The surface this antibody Fv covers is a helical patch of mixed hydrophobic and polar residues, bordered by loops rich in acidic side chains. It belongs to a DUF3168 domain-containing protein from Motilimonas pumila. Every structure here, and every gain, loss or tie in binding, is computed rather than measured.

Target sequence: MAFNIEAFLKDTNSDLNLDSISRIVSEYVPYAKVHFDEGCPPFIDKHIKVTVSETDFGEAGDWTADVLLESGELVNQCAKEALLADGSNRIDIKEIGMVQARVRVYFRSDDEQKYTNTMIDLMSFLESIPNAAVYDSNQNKFVE

Starting design: VH: EVQLQESGPSLVKPSQTLSLTCSVTGDSKTRKFLSWIRKFPGNKLEYMGYIYFGTMINYHPSLKSRISITRDTSKNQYYLQLNSVTTEDTATYYCASYRYVVWGAGTTVTVSS VL: DIVLTQSPATLSVTPGDSVSLSCRASQSVGQGLHWYQQKSHESPRLLIKYAKYLESGIPSRFSGSGSGTDFTLSINSVETEDFGMYFCQQSNNLSYTFGGGTKLEIK

The predicted pose of the binder on its target:
């Protein structure tokens, strides 16, 4: 099943923008094609697309994930819902109810488990973001 | 800076279960990825498996029927269980971080009667 | 499983020599091939990641090349601290495997 992992940004980070995110993501997935995509449904804003080919023989069957930098009241609403769903009252995530920005990775389905290494690499990218809380919407929990 | 240290018995009898612990200390900014690798006499390295986020788990196919890797978040510890050991499981066991950048010092386990 | 074959098994050299160590994969691993050094009584140390990228803190006399099935670790002007075991490891898919190793020893 397709799913999202989200890093809610506790602070305004002036160094964090699509260009800097693209460079950092490329360090985590050097084997992948990392490029900008100009807002096609379901993602209408400019974002980063990560593409991994299944074989070296040039066979079709690319797998993709999308990395989005999002801000605004909808993000704050998502953060509040994530806090409620988590329910732990952890002090390290208490301030997430006030955040207005996130970095989100949308993972396409991988029913044959061919791209698990790439998913781990992209989740590790999310964990590397300073002053961020990483939320797993499949488990309704902030990553400890 | 992350530090890894393996612990457990140095001697295990054949047919028993080998249980090892990897303790993680240092900067909490570390990734939640932990892998187990072993080195046999004669210097052959074997990947055994990993755990990520406590729920994403992979085992080497040759060990899949008898290996278990688990995590205790509250103690910041990871565990390896290897069932039904034989003398061929005698090795130095290592835990390693994401992309194998940081390795523990290793712990030598002998399987003998 | 992807088999990694390292050659030669042992390489005897004099400090100052330049050497090349080979790793061959039974099927393509793309650029997902990494090199480690292990000296006696030490844990392995990552030297080269993704075939050619030098890990931070590793001397520039180490370099890597190759893609697909044939990979080379090169040491330009071997130093006495370089003697030990060298392993390749593939991470192109879930079945991570290591090569059998090359022992670099003093002649």
């Amino acid at each position: 099943m397709a799913f999202n992992i989200e890093a809610f940004l506790k602070d305004t980070n002036s160094d964090l923008n699509l260009d800097s995110i693209s460079r950092i993501v490329s360090e985590y997935v050097p084997y992948a094609k990392v490029h900008f995509d100009e807002g096609c449904p379901p993602f209408i804003d400019k974002h980063i697309k990560v593409t991994v080919s299944e074989t070296d023989f040039g066979e079709a069957g690319d797998w993709t994930a999308d990395v989005l930098l999002e801000s605004g009241e909808l993000v704050n609403q998502c953060a509040k819902e994530a806090l409620l769903a988590d329910g732990s009252n952890r002090i390290d995530i208490k301030e997430i109810g006030m955040v207005q920005a996130r970095v989100r990775v949308y993972f396409r389905s991988d029913d044959e488990q061919k791209y698990t290494n790439t998913m781990i690499d992209l989740m590790s990218f999310l964990e590397s973001i300073p002053n961020a809380a990483v939320y797993d919407s499949n488990q309704n929990k902030f990553v400890e | 800076e992350v530090q890894l240290q393996e612990s457990g018995p140095s001697l295990v009898k054949p047919s028993q279960t080998l249980s090892l612990t990897c303790s993680v200390t240092g900067d909490s900014k570390t990734r939640k990825f932990l892998s187990w690798i072993r080195k046999f006499p004669g210097n052959k390295l074997e990947y055994m498996g990993y755990i990520y986020f406590g729920t994403m788990i992979n085992y080497h196919p040759s060990l899949k029927s008898r290996i278990s890797i688990t995590r205790d978040t509250s103690k910041n510890q990871y565990y390896l269980q290897l069932n039904s050991v034989t003398t061929e499981d005698t090795a130095t066991y290592y835990c390693a971080s994401y992309r194998y950048v940081v390795w523990g010092a290793g712990t030598t386990v002998t399987v003998s009667s | 499983d992807i088999v990694l074959t390292q050659s030669p098994a042992t390489l005897s050299v004099t400090p100052g020599d330049s050497v090349s160590l080979s790793c061959r994969a039974s099927q393509s691993v793309g650029q997902g091939l990494h090199w480690y050094q292990q000296k006696s009584h030490e844990s392995p140390r990552l030297l080269i990641k993704y075939a050619k990228y030098l890990e931070s803190g590793i001397p520039s006399r180490f370099s890597g090349s190759g893609s697909g099935t044939d990979f080379t670790l090169s040491i330009n002007s071997v130093e006495t601290e370089d003697f030990g075991m060298y392993f390749c490891q593939q991470s192109n898919n879930l079945s991570y495997t290591f090569g059998g190793g090359t022992k670099l020893e003093i002649k």

HC and LC mark the binder's heavy and light chains, each numbered sequentially; residues with neither label are the target's. Each candidate is made from, and compared with, the template: the best design so far.

Problem: Do HC Met56 to Phe, LC Gly32 to His and LC Asn92 to Lys leave binding intact?

Solution: Yes, and predicted binding improves, making this the new template. In CDR-L1, LC His32 rests against target Tyr31, where glycine had no steady contact. HC Phe56 in CDR-H2 meets Met123 as methionine did, and LC Lys92 in CDR-L3 only grazes Lys114 and Asn117. The new ring contact is a plausible cause, though the mutations are not separated here.

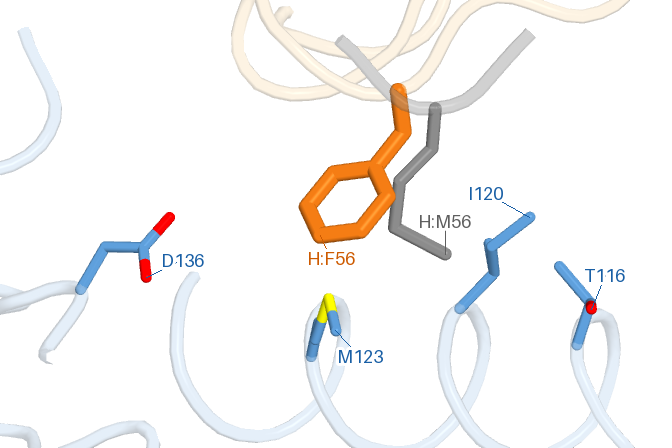
HC Met56 to Phe, with the old side chain gray, the new one orange, and target Thr116, Ile120, Met123 and Asp136 blue. Here and below, any dashes link polar atoms that lie close in one sampled model; a bond that most other predictions lack is treated as absent in the text.

Problem: How would you describe the impact of LC Gly30 to Arg, LC Gln31 to Ile and LC Tyr50 to Lys?

Solution: Strongly negative, the prediction says. In the template, LC Gly30 shares a backbone hydrogen bond with target Asp56, LC Gln31 touches Tyr31, and LC Tyr50 in CDR-L2 covers Pro30 and Tyr31 while hydrogen bonding to Asp121. The candidate cannot be placed reliably, so its contacts are unknown; losing that aromatic cover may contribute.

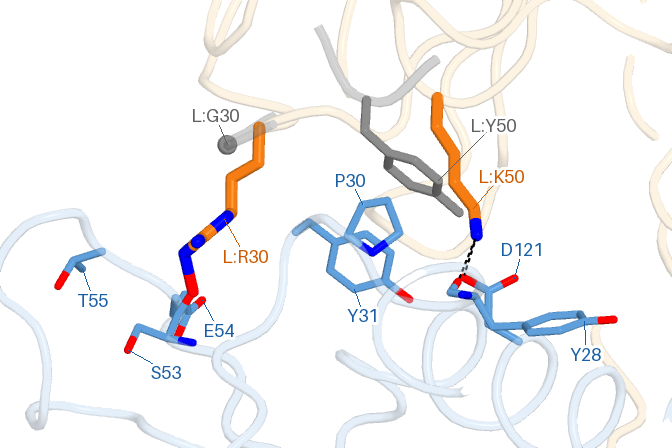
LC Tyr50 to Lys and LC Gly30 to Arg, with target Pro30, Tyr31, Glu54, Thr55 and Asp121.

Problem: Would you keep or drop the candidate with HC Thr30 to Arg and HC Tyr98 to Leu?

Solution: Drop it; predicted binding suffers badly. HC Tyr98 in CDR-H3 lies against target Tyr28, Ile120, Asp121 and Ser124 and hydrogen bonds to Asp121. Leucine, lacking both ring and hydroxyl, holds none of them. In CDR-H1, HC Arg30 trades threonine's Ser124 contact for a brush with Glu144. The binder shifts, losing the HC Arg99 bond to Tyr28 and the LC Tyr96 packing against Asn117. The missing tyrosine is the likelier cause.

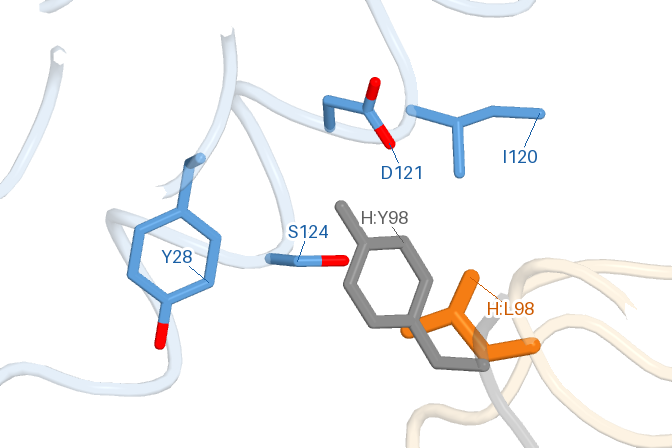
HC Tyr98 to Leu, with target Tyr28, Ile120, Asp121 and Ser124.

Problem: Would HC Lys32 to Arg and HC Phe53 to Arg strengthen the binder's grip?

Solution: Yes, the modelled grip strengthens, and both join the template. HC Arg32 keeps lysine's salt bridge to target Glu127. HC Phe53 touched Met123, Val134 and Val143; arginine retains Val143 and adds salt bridges to Glu127 and Asp136, suggesting that positive charge suits this acidic edge. Elsewhere, LC Lys92 gains a bond to the Glu54 backbone, while HC Thr55 loses its packing with Gln139.

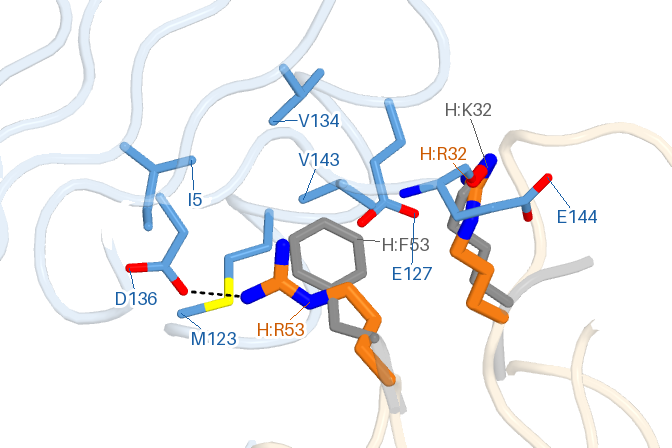
HC Phe53 to Arg and HC Lys32 to Arg, with target Met123, Glu127, Asp136, Val143 and Glu144.

Problem: Does binding get worse or better with LC Gly30 to Val?

Solution: Better, by prediction, so valine is carried forward. Glycine only skimmed target Asp56, whereas valine sits against Thr55, and neighbouring LC Gln31 gains a hydrogen bond to the Tyr31 backbone. A small branched side chain may fill space and steady CDR-L1.

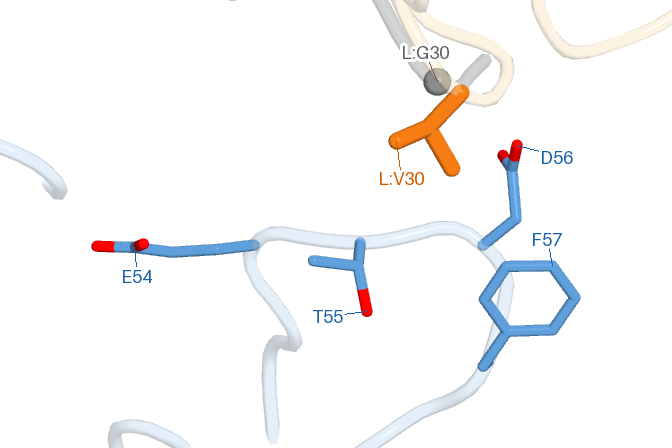
LC Gly30 to Val, with target Glu54, Thr55, Asp56 and Phe57.

Problem: Do LC His32 to Trp and LC Tyr50 to Val leave binding intact?

Solution: No, they severely impair predicted binding. Both original rings lean on target Tyr31, and LC Tyr50 also covers Pro30. No dependable bound structure emerges for the candidate. Tryptophan may be too bulky or valine too small; this second failure involving LC Tyr50 suggests, without proving, that its ring matters.

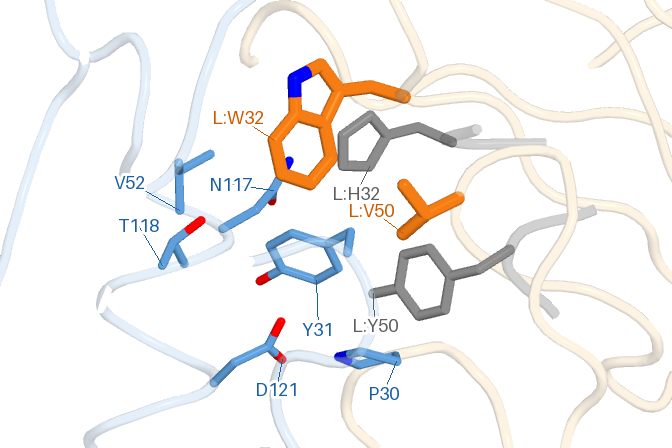
LC His32 to Trp and LC Tyr50 to Val, with target Pro30, Tyr31, Asn117 and Asp121.

Problem: What is the impact of HC Arg99 to Tyr, LC Val30 to Ile and LC Ser91 to Gly?

Solution: Strongly negative in the model. HC Arg99 bonded to the target Tyr28 backbone and formed a salt bridge with Asp121; tyrosine touches and hydrogen bonds to Asp121 alone. LC Ile30 meets Glu54 instead of Thr55, and LC Gly91 loses serine's backbone bond to Asn117. LC Leu94 picks up Gln113 as HC Arg32 releases Val143. Glycine may loosen CDR-L3, but no single mutation can be blamed.

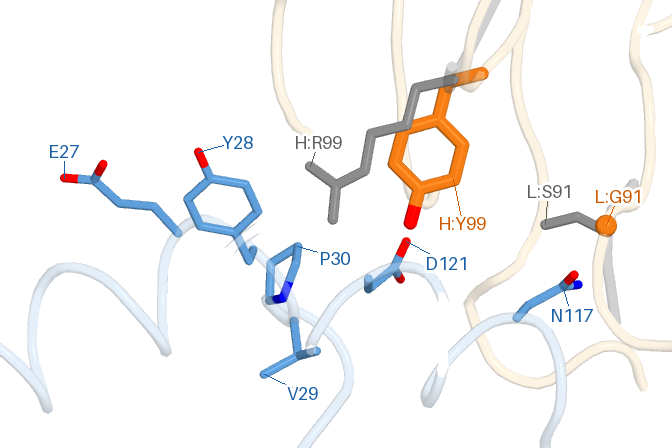
HC Arg99 to Tyr and LC Ser91 to Gly, with target Tyr28, Asn117 and Asp121.

Problem: Would you keep or drop HC Arg99 to Gln with LC Tyr53 to Phe?

Solution: Either way; predicted binding hardly shifts, and the template stands. Glutamine gives up arginine's bonds to target Tyr28 and Asp121, while LC Phe53 covers Pro30 as tyrosine did. Those bonds therefore seem dispensable, and their loss is unlikely to explain the previous result alone.

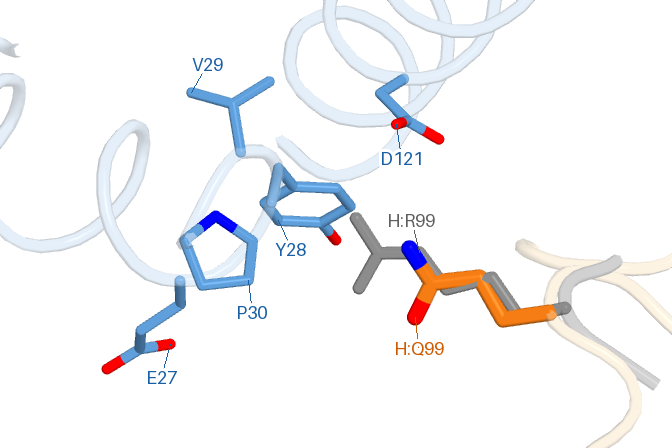
HC Arg99 to Gln, with target Tyr28, Pro30 and Asp121.

Problem: Would HC Phe33 to Glu and HC Tyr100 to Leu strengthen the grip?

Solution: No, the predicted grip weakens greatly. HC Phe33 in CDR-H1 rested on target Ile120; glutamate finds no lasting partner, and HC Tyr98 loses Ser124. A charge probably suits this hydrophobic spot poorly. Neither residue at HC position 100 holds the target, although an indirect effect remains possible.

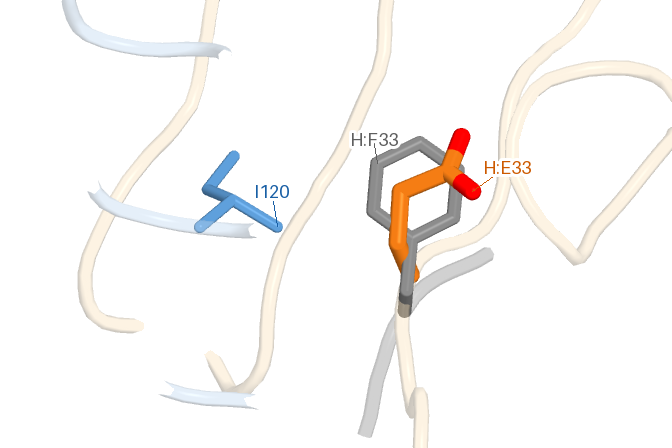
HC Phe33 to Glu, with target Ile120.

Problem: Does binding get worse or better with HC Tyr100 to Glu and LC Val30 to Gly?

Solution: Most likely neither, by prediction, so the template is unchanged. HC position 100 still makes no steady contact. Glycine loses target Thr55, and LC Gln31 loses its bond to Tyr31. Given valine's earlier benefit, the contacts do not explain this tie.

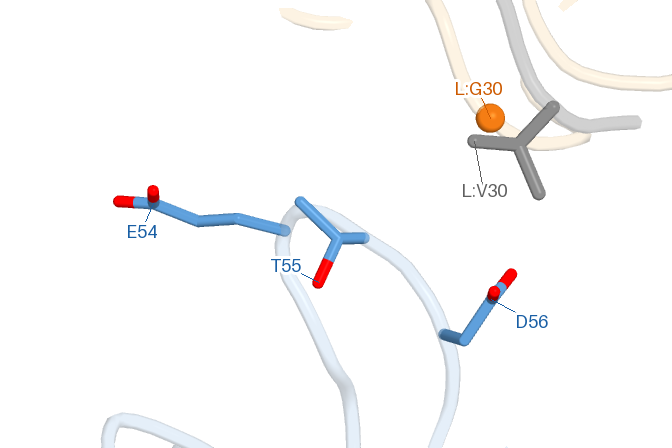
LC Val30 to Gly, with target Glu54, Thr55 and Asp56.

Problem: Does LC Val30 to Thr leave binding intact?

Solution: Yes, computed binding is essentially untouched, and valine stays. Threonine has a similar branched shape and meets the same target Thr55, so this spot appears to tolerate a hydroxyl.

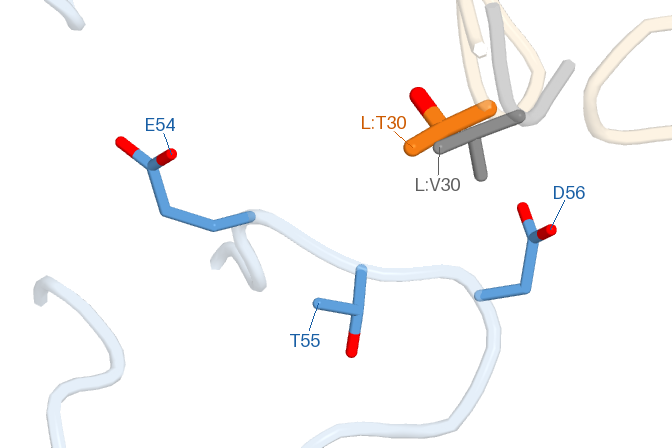
LC Val30 to Thr, with target Glu54, Thr55 and Asp56.

Problem: How would you describe the impact of HC Phe56 to Met?

Solution: Negligible in the model; the template keeps phenylalanine. The ring touches target Thr116 and Met123, while methionine settles against Ile120 on the same patch. This reversal suggests that the first candidate's gain owed more to its LC mutations.

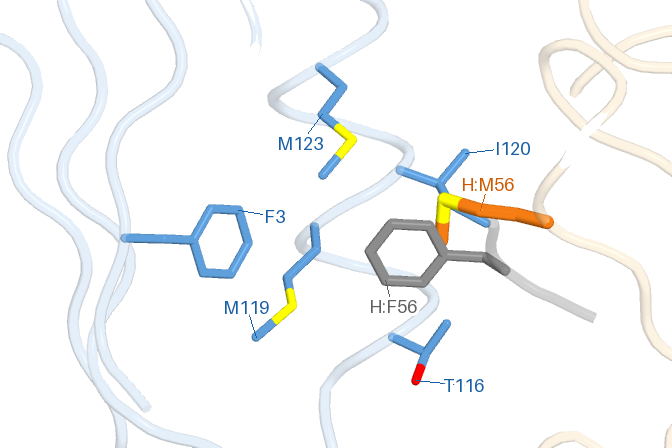
HC Phe56 to Met, with target Thr116, Met119, Ile120 and Met123.

Problem: Would you keep or drop HC Thr55 to Arg?

Solution: Either way; expected binding stays level, and threonine remains. Threonine scarcely reached target Gln139, whereas arginine lies along Phe3 and Met123 and forms a salt bridge with Asp136. HC Tyr50 gains a bond to Asn117 and HC Phe56 reaches Met119, but HC Arg53 loses its own Asp136 bridge and HC Arg32 loses Val143. Gains and losses appear to cancel.

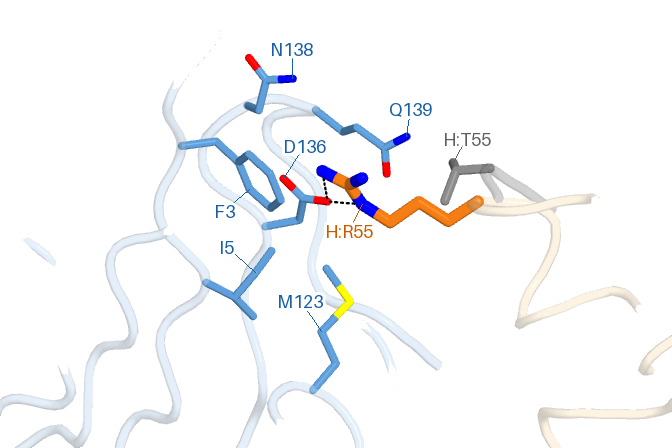
HC Thr55 to Arg, with target Phe3, Met123, Asp136 and Gln139.

Problem: Would HC Arg99 to Lys and LC Leu94 to Gln strengthen the grip?

Solution: Yes, predicted binding strengthens, and this becomes the template. Lysine keeps the salt bridge to target Asp121 but drops the bond to Tyr28. LC Gln94 preserves leucine's contact with Thr116, and its amide adds a hydrogen bond to Asn117. That bond may explain the gain, but neither mutation is tested alone.

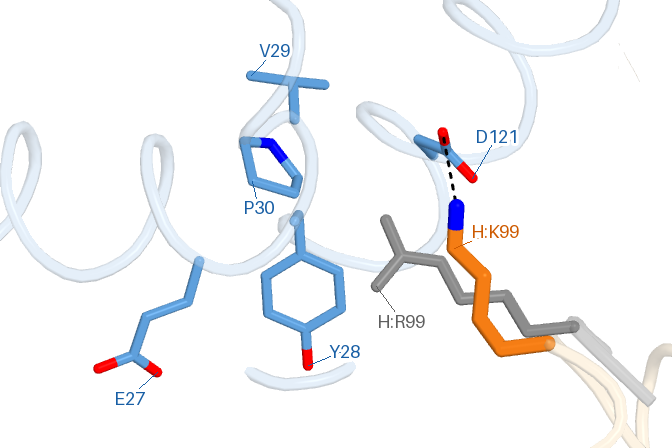
HC Arg99 to Lys, with target Tyr28 and Asp121.

Problem: Does binding get worse or better with HC Phe56 to Leu?

Solution: Neither is expected, so phenylalanine stays. Leucine retains target Ile120 but gives up Thr116 and Met123, while HC Tyr98 gains contact with Ile120. As with methionine, a hydrophobic side chain without a ring seems sufficient.

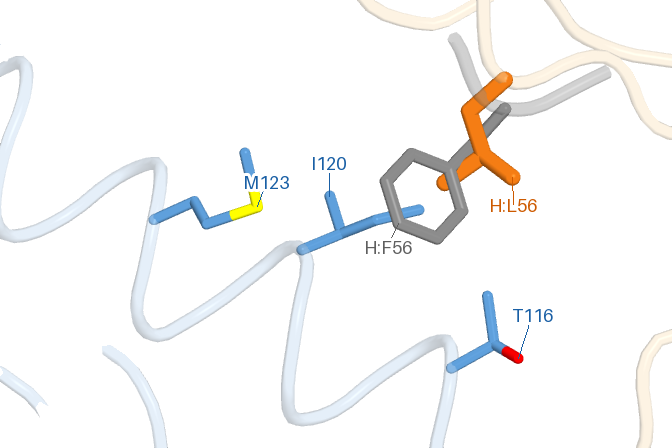
HC Phe56 to Leu, with target Thr116, Ile120 and Met123.

The best design overall carries HC Lys32 to Arg, HC Phe53 to Arg, HC Met56 to Phe, HC Arg99 to Lys, LC Gly30 to Val, LC Gly32 to His, LC Asn92 to Lys and LC Leu94 to Gln. Its interface is modelled confidently, and it is predicted to bind far better than the start.

Final design: VH: EVQLQESGPSLVKPSQTLSLTCSVTGDSKTRRFLSWIRKFPGNKLEYMGYIYRGTFINYHPSLKSRISITRDTSKNQYYLQLNSVTTEDTATYYCASYKYVVWGAGTTVTVSS VL: DIVLTQSPATLSVTPGDSVSLSCRASQSVVQHLHWYQQKSHESPRLLIKYAKYLESGIPSRFSGSGSGTDFTLSINSVETEDFGMYFCQQSKNQSYTFGGGTKLEIK

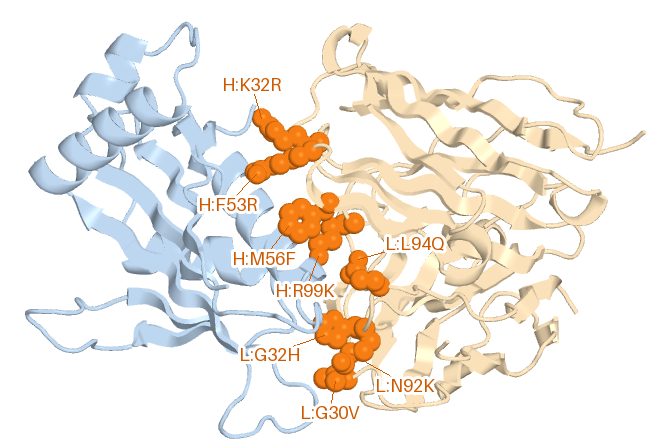
The final complex, with the target pale blue, the binder pale orange and side chains that differ from the start as orange spheres.

The predictions favor aromatic and hydrophobic cover over the target helix around Ile120 and Met123, supplied by HC Tyr50, HC Tyr52, HC Tyr98 and HC position 56, where Phe, Met and Leu serve alike. They favor positive charge facing the acids: HC Arg32 and HC Arg53 at Glu127, and LC Lys92 at Glu54. HC Lys99 pairs with Asp121, though charge there seems optional. Target Asn117 suits hydrogen bonding partners, namely LC Gln94, LC Tyr96 and the LC Ser91 backbone. The Pro30 and Tyr31 loop suits rings at LC positions 32, 50 and 53, and Thr55 suits Val or Thr at LC position 30.

The predictions argue against removing the rings of HC Tyr98 or LC Tyr50, putting an acid at HC position 33, or placing glycine at LC position 91, although each warning comes from a candidate with several mutations. A further arginine that merely takes over a neighbour's salt bridge brings no predicted gain.